Q: The target is a bacterial HTH arsR-type domain-containing protein, with this sequence: MFVQRAMEHLYEDDALELAEIFHLLGDASRLRIVYACLAGPVSAGVLASGLGLSPSLVSHHLRLLKAARILASERRGRQIFYSALDDHIRDMLRDMVIHIKEDHGEDTV

The starting design is a 75-residue minibinder: SKQAVYALFDQVYEIIEAAGDDDGAEDFTNGYSFKVMEVEKEHGGLSEEAKAELIIDHIYYLFDAWKEDFRRRNQ

Predicted structure:
Amino acid sequence: MFVQRAMEHLYEDDALELAEIFHLLGDASRLRIVYACLAGPVSAGVLASGLGLSPSLVSHHLRLLKAARILASERRGRQIFYSALDDHIRDMLRDMVIHIKEDHGEDTV
Amino acid sequence: SKQAVYALFDQVYEIIEAAGDDDGAEDFTNGYSFKVMEVEKEHGGLSEEAKAELIIDHIYYLFDAWKEDFRRRNQ
């Protein structure tokens, strides 16, 4: 006779919210923007220039990422700087980068 | 001059902020920042005064665009 183990539950509302976040992160340009912001605040201009993305595309992605609470913004004088909203976003993305590098057979430990 | 650019930026920003349009203020600020970087990249050989005039012209363009968009949204 086997004892049934309790499973962990992700409530439907939480699953929907997380799915929306991962859907937004499922775009390579948006991922590159978020990753560029992990080390500290970055201006929209530096993001466009440094990533080779058009200004209109960068503005569009930043608006979506702020609305989804993935990035935060702060105005400093005549520039707006963007950063990861919190440590959870940073830690998750860094862990996923480590994960994909280990899947290529390289030992990065 | 650089001071004239900053004064114009601040004046326009205050108008947009007073209208309560946070998204418009963000778009204006980023549009300004994009133009500053474009001028340095593509027109770096111009005098500082000529570069300032390009930026000032663009601030007026951004403000005109904001006024049209804001008016349309508030019909």
């Amino acid at each position: 006779m086997f004892v049934q183990r309790a499973m962990e539950h992700l409530y439907e509302d939480d699953a929907l919210e997380l799915a929306e976040i991962f859907h937004l992160l499922g775009d390579a340009s948006r991922l590159r923007i978020v990753y560029a912001c992990l080390a500290g605040p970055v201006s929209a201009g530096v993001l466009a220039s440094g990533l080779g993305l058009s200004p209109s595309l960068v503005s569009h992605h930043l608006r979506l990422l702020k609305a989804a609470r993935i990035l935060a913004s702060e105005r400093r004088g005549r520039q707006i700087f963007y950063s990861a909203l919190d440590d959870h976003i940073r830690d998750m993305l860094r862990d996923m980068v480590i994960h994909i590098k280990e899947d290529h057979g390289e030992d990065t430990v | 001059s650089k001071q004239a650019v900053y004064a114009l930026f601040d004046q326009v920003y205050e108008i947009i902020e007073a209208a309560g349009d946070d998204d418009g203020a963000e778009d204006f600020t980023n549009g300004y920042s994009f133009k500053v970087m474009e001028v340095e990249k593509e027109h770096g050989g111009l005098s500082e005064e000529a570069k300032a005039e390009l930026i000032i012209d663009h601030i007026y363009y951004l403000f005109d665009a904001w006024k049209e968009d804001f008016r349309r949204r508030n019909q």

A: All the structures and effects discussed here are model predictions, and none has been tested in an experiment.

Q: The first round changes the binder's Y to F at position 13 and F to K at position 34. Y13, in helix 1, rests against target R75, while F34, in helix 2, covers target A44, G45, A48 and P55. What does this pair do to binding?

A: It severely impairs predicted binding, so the starting design remains the baseline. The variant cannot be placed reliably on the target, leaving its contacts unknown. A charged lysine probably suits that largely nonpolar patch poorly, but neither change can be blamed alone.

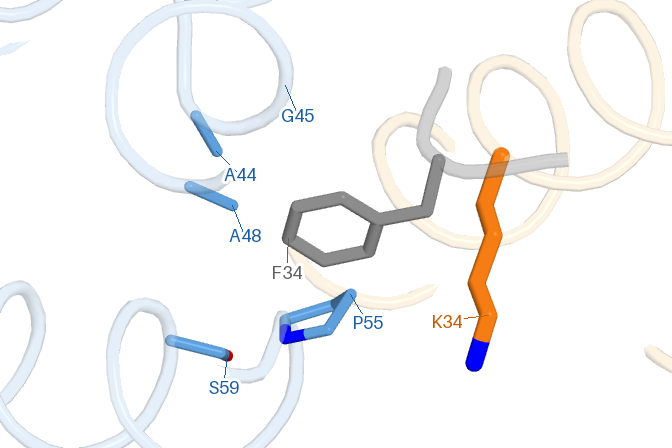
F to K at position 34 near target A44, G45, A48 and P55, with the old side chain gray, the new one orange and target residues blue. These views use one predicted model apiece and draw its polar contacts as dashes; only those that persist from model to model count as bonds in the text.

Q: Next is N to A at position 30, in helix 2. The asparagine touches target A44 and hydrogen bonds to Y82. Does binding drop?

A: Yes, it is predicted to drop sharply, and N30 stays. Alanine only grazes target A44, S59 and I80. It likely lacks both the reach to fill this spot and the polar group needed to engage Y82.

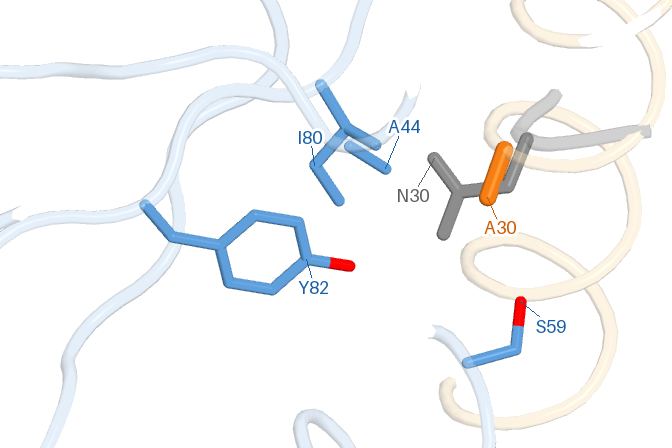
N to A at position 30, with target A44, S59, I80 and Y82.

Q: Binder T29, also in helix 2, lies against target Q79 and I80. Is the variant with T to W at position 29 predicted to be the better binder?

A: No, it is predicted to be far worse, and the baseline stands. No dependable bound arrangement emerges, so contacts cannot explain the result. Tryptophan may simply be too bulky where the helix meets the target's strand.

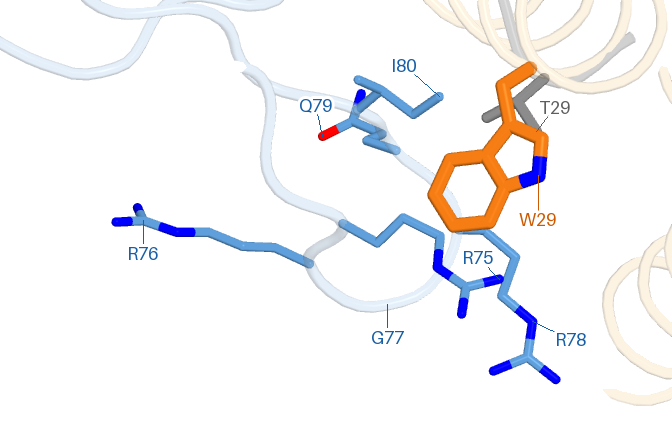
T to W at position 29, beside the target stretch from R75 to I80.

Q: Binder E26, in helix 2, forms a salt bridge with target K66, touches I80 and hydrogen bonds to Y82. How does E to H at position 26 affect affinity?

A: There is no discernible effect on computed affinity, so E26 is kept. Histidine preserves the hydrogen bond and sits against target R63, I80 and Y82, while binder N30 and F34 pick up contacts with target S59. These may offset the missing salt bridge.

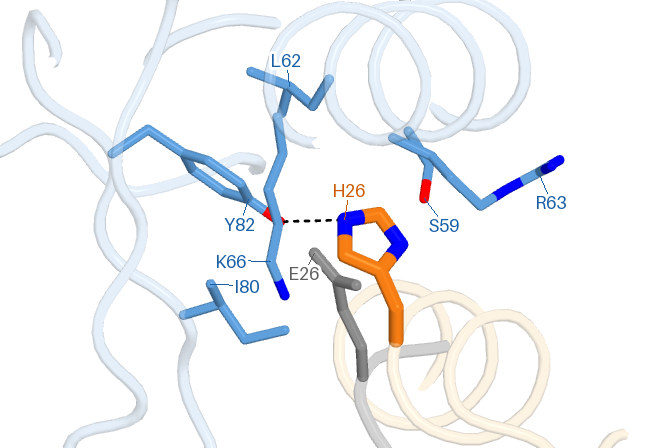
E to H at position 26, with target R63, K66, I80 and Y82.

Q: This round combines T to A at position 29 with Y to K at position 32. In the baseline, T29 meets target Q79 and I80, and Y32 leans on target R78. Is the effect on affinity positive, negative or null?

A: Positive, by prediction, and both changes enter the baseline. A29 still touches target I80. K32 lies along target R78 and hydrogen bonds to its backbone, and binder D10 gains a salt bridge with target R75. Alanine may let helix 2 settle more comfortably, though this round alone cannot separate the two changes.

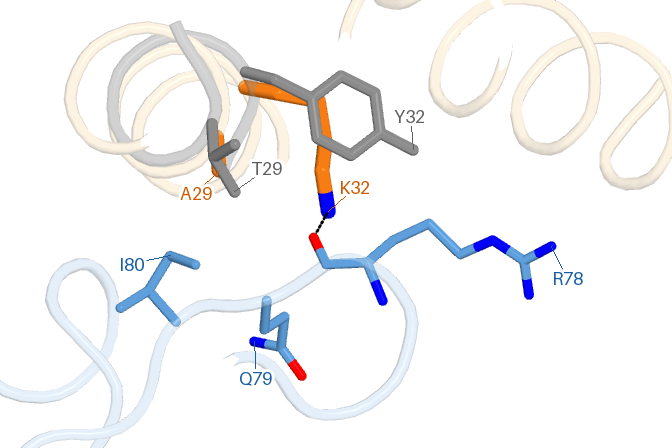
T to A at position 29 and Y to K at position 32, with target R78, Q79 and I80.

Q: Binder Y13 rests against target R75. What is the net effect on binding when the baseline takes Y to Q at position 13?

A: A large net loss in modelled binding, so Y13 remains. Glutamine still reaches R75, which now pairs with binder E17 instead of D10, and binder K32 loses its hold on target R78. The aromatic ring probably gives R75 a broad surface that helps organize the neighboring contacts.

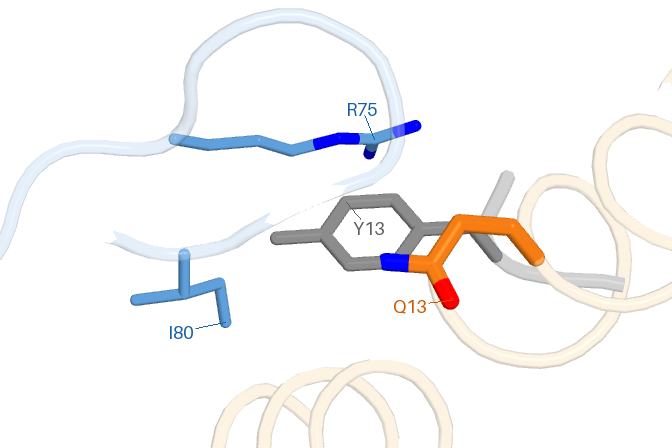
Y to Q at position 13, with target R75 and I80.

Q: Binder K32 touches target R78 and hydrogen bonds to its backbone. Explain what K to Y at position 32 does to binding.

A: It enhances predicted binding, and Y32 joins the baseline. Tyrosine lies against R78 without the backbone bond, while binder E26 gains closer contact with target K66 and a hydrogen bond to S73. A ring beside the arginine seems preferable to another positive charge. The baseline now differs from the start only by A29, which shows that the alanine is favorable by itself.

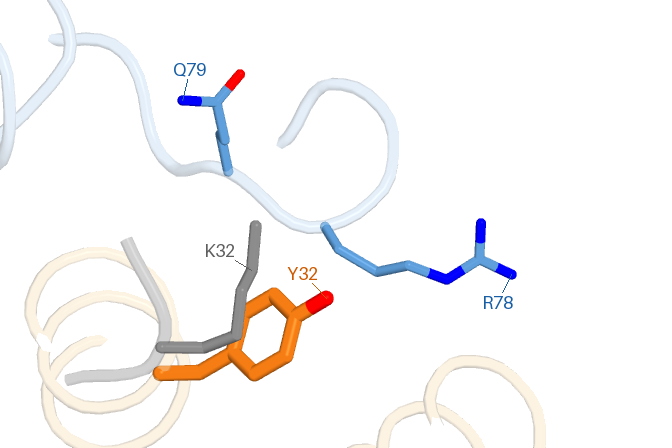
K to Y at position 32, with target R78 and Q79.

Q: In helix 1, binder Y6 also contacts target R78. With Y to P at position 6, does binding drop?

A: Yes, it drops in the prediction, and Y6 is retained. Proline still touches R78, and binder Y32 gains a hydrogen bond to that arginine, but the salt bridge from binder D10 to R78 disappears. Proline lacks a backbone amide hydrogen and may distort the helix that carries D10.

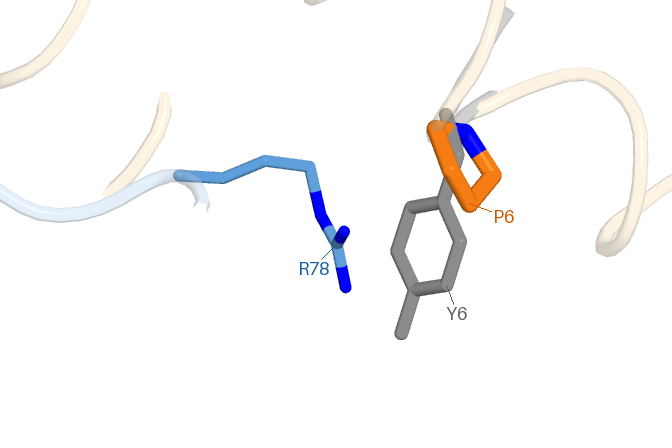
Y to P at position 6, with target R78.

Q: Binder S33, in helix 2, only brushes target R78 and Q79. Does S to Q at position 33 give a better predicted binder?

A: No, it is predicted to be comparable, so the baseline keeps serine. Glutamine hydrogen bonds to target S43 and the backbone of G45, and fits against G45 and Q79. These contacts may only just repay the cost of immobilizing a flexible polar side chain and stripping away its water.

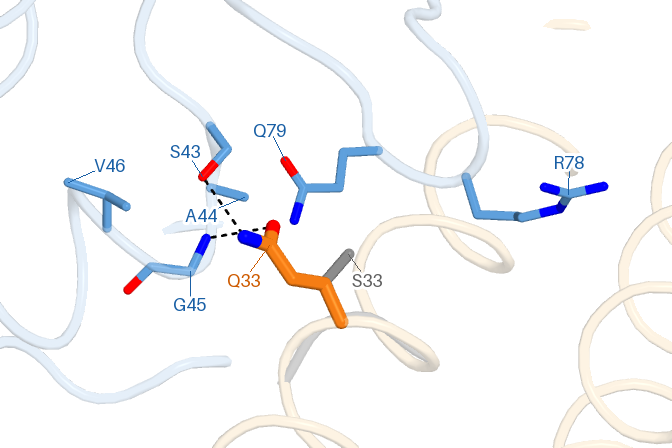
S to Q at position 33, with target S43, G45, R78 and Q79.

Q: Binder F9, in helix 1, sits against target R78. Evaluate the effect of F to L at position 9 on affinity.

A: Computed affinity decreases greatly, and F9 stays. Leucine maintains contact with R78, but its surroundings rearrange. Binder Y13 engages R78, binder E17 replaces D10 as the partner of target R75, and binder E26 loses its bond to target S73. The flat ring appears to support an arrangement that leucine cannot.

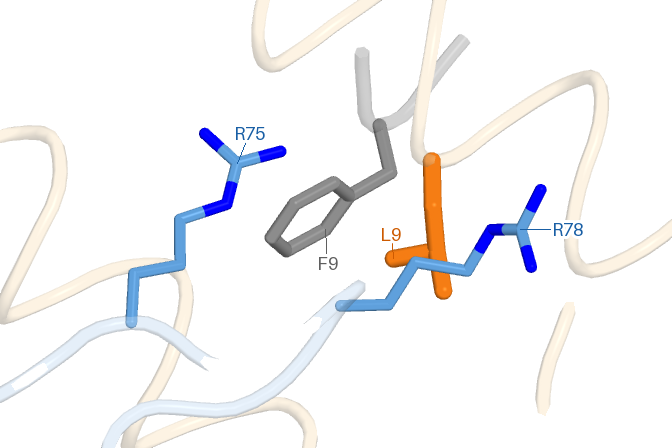
F to L at position 9, with target R75 and R78.

Q: Now take S to E at position 33, where the serine makes only glancing contact with target R78 and Q79. Is the effect on affinity positive, negative or null?

A: The predicted effect is positive, and E33 is carried forward. Glutamate hydrogen bonds to target S43, Q79 and the backbone of A44 and G45, while nestling against G45 and Q79. A44 and G45 begin a target helix, where exposed amide groups typically welcome a negative charge. That could explain why glutamate helps and the similarly sized, neutral glutamine does not.

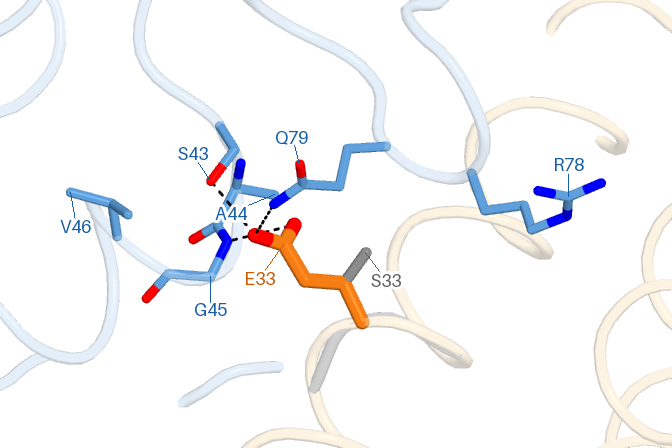
S to E at position 33, with target S43, A44, G45 and Q79.

Q: Returning to binder F9 and its contact with target R78, what is the net effect of F to I at position 9?

A: A large net loss in expected binding, leaving the baseline as it is. Isoleucine touches R78, but the contacts shift much as they do with leucine, and binder E33 also fits less closely against target Q79. Since both aliphatic replacements fare badly, hydrophobicity alone seems insufficient here.

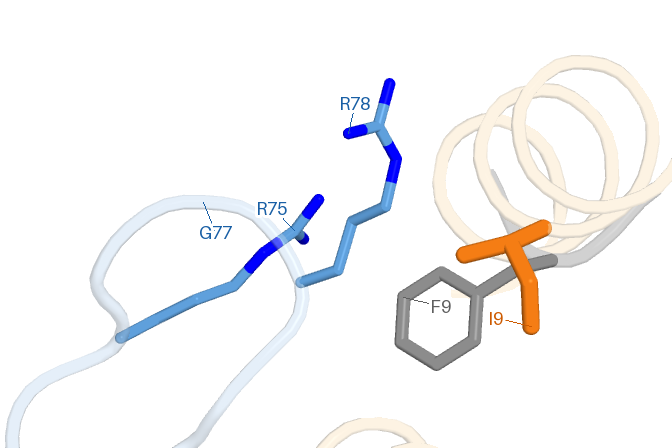
F to I at position 9, with target R75, G77 and R78.

Q: Binder E26 now contacts target K66 and I80, with a salt bridge to K66 and hydrogen bonds to S73 and Y82. What does E to F at position 26 do to binding?

A: It leaves predicted binding about the same, and glutamate remains. Phenylalanine lies against target K66, S73 and I80, while binder D23 takes over the salt bridge to K66. Nonpolar contact and a substitute charge partner plausibly make up for the lost polar bonds.

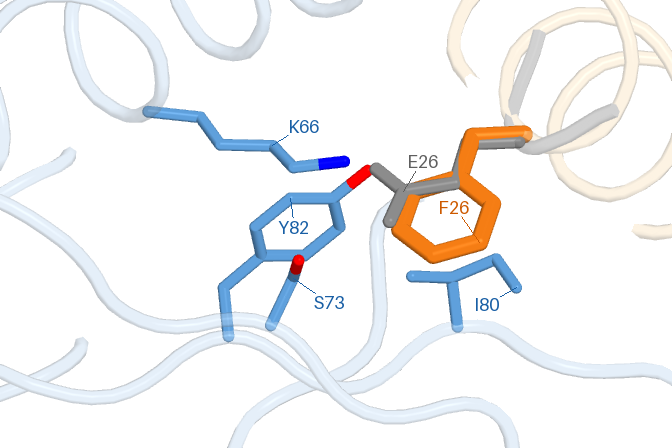
E to F at position 26, with target K66, S73, I80 and Y82.

Q: This round pairs D to Q at position 23 with G to D at position 24, both in helix 2. D23 rests on target R63, which G24 scarcely reaches. Does binding drop?

A: No, modelled binding holds steady, and neither change is adopted. Q23 only skims target R63 and K66, and D24 makes no lasting contact with the target. This end of the helix may contribute little, although opposing effects could also cancel.

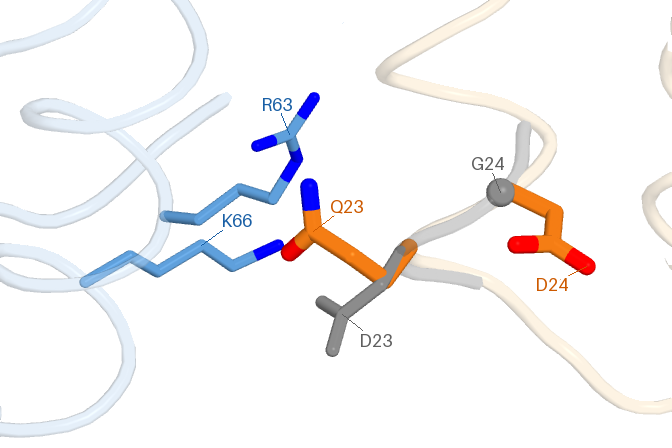
D to Q at position 23 and G to D at position 24, with target R63 and K66.

Q: Binder E33 hydrogen bonds to target S43, Q79 and the backbone of A44 and G45. Is the variant with E to K at position 33 predicted to bind better?

A: No, it is predicted to bind far worse, so E33 stays. Lysine touches Q79 but makes none of those hydrogen bonds. Its positive side chain cannot accept bonds from backbone amides, which fits the idea that this site prefers a negative charge.

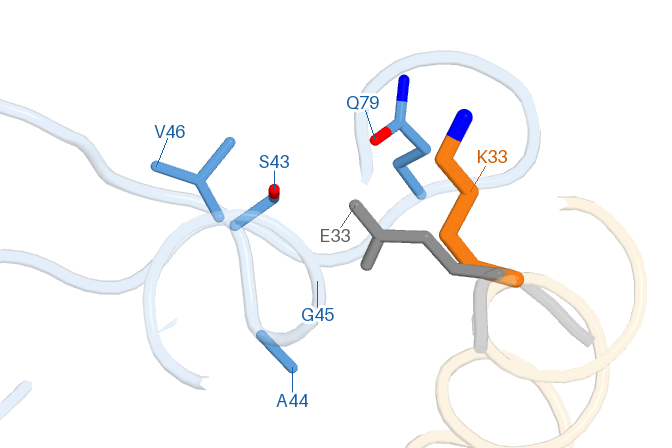
E to K at position 33, with target S43, A44, G45 and Q79.

Q: Binder Y6 lies against target R78. How does Y to G at position 6 affect affinity?

A: It has no discernible effect on predicted affinity, and the baseline keeps tyrosine. Glycine hardly reaches R78, so this ring seems dispensable. The loss with proline therefore more likely reflects backbone distortion than the missing side chain.

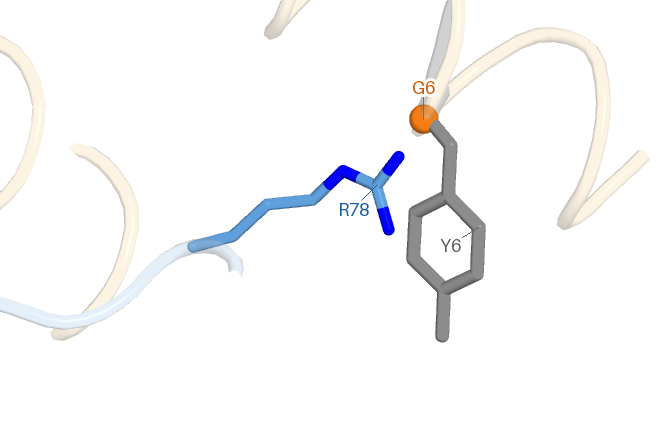
Y to G at position 6, with target R78.

Q: Which design comes out best overall?

A: It is the one with T to A at position 29 and S to E at position 33. It is predicted to bind far better than the start, with a confidently modelled interface. Its sequence is: SKQAVYALFDQVYEIIEAAGDDDGAEDFANGYEFKVMEVEKEHGGLSEEAKAELIIDHIYYLFDAWKEDFRRRNQ

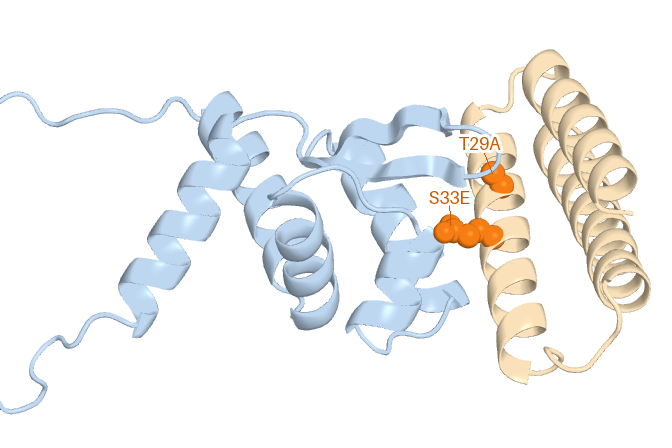
The whole final complex, with the target pale blue, the binder pale orange and the side chains that differ from the start as orange spheres.

Q: What does this target want from a binder?

A: The predictions favor aromatic side chains at binder positions 9, 13 and 32 against target R75 and R78, with D10 supplying a complementary charge. Along helix 2, they favor a small alanine at 29 beside target I80, asparagine at 30 to bond with target Y82, and glutamate at 33 to meet the target backbone at A44 and G45. Binder F34 covers a nonpolar patch and is probably worth keeping, though the evidence comes from a paired change.

Positions 6 and 26 look more tolerant, as do 23 and 24 when changed together. The predictions argue against proline at 6, leucine or isoleucine at 9, glutamine at 13, great bulk at 29, trimming 30 to alanine, and a positive charge at 33.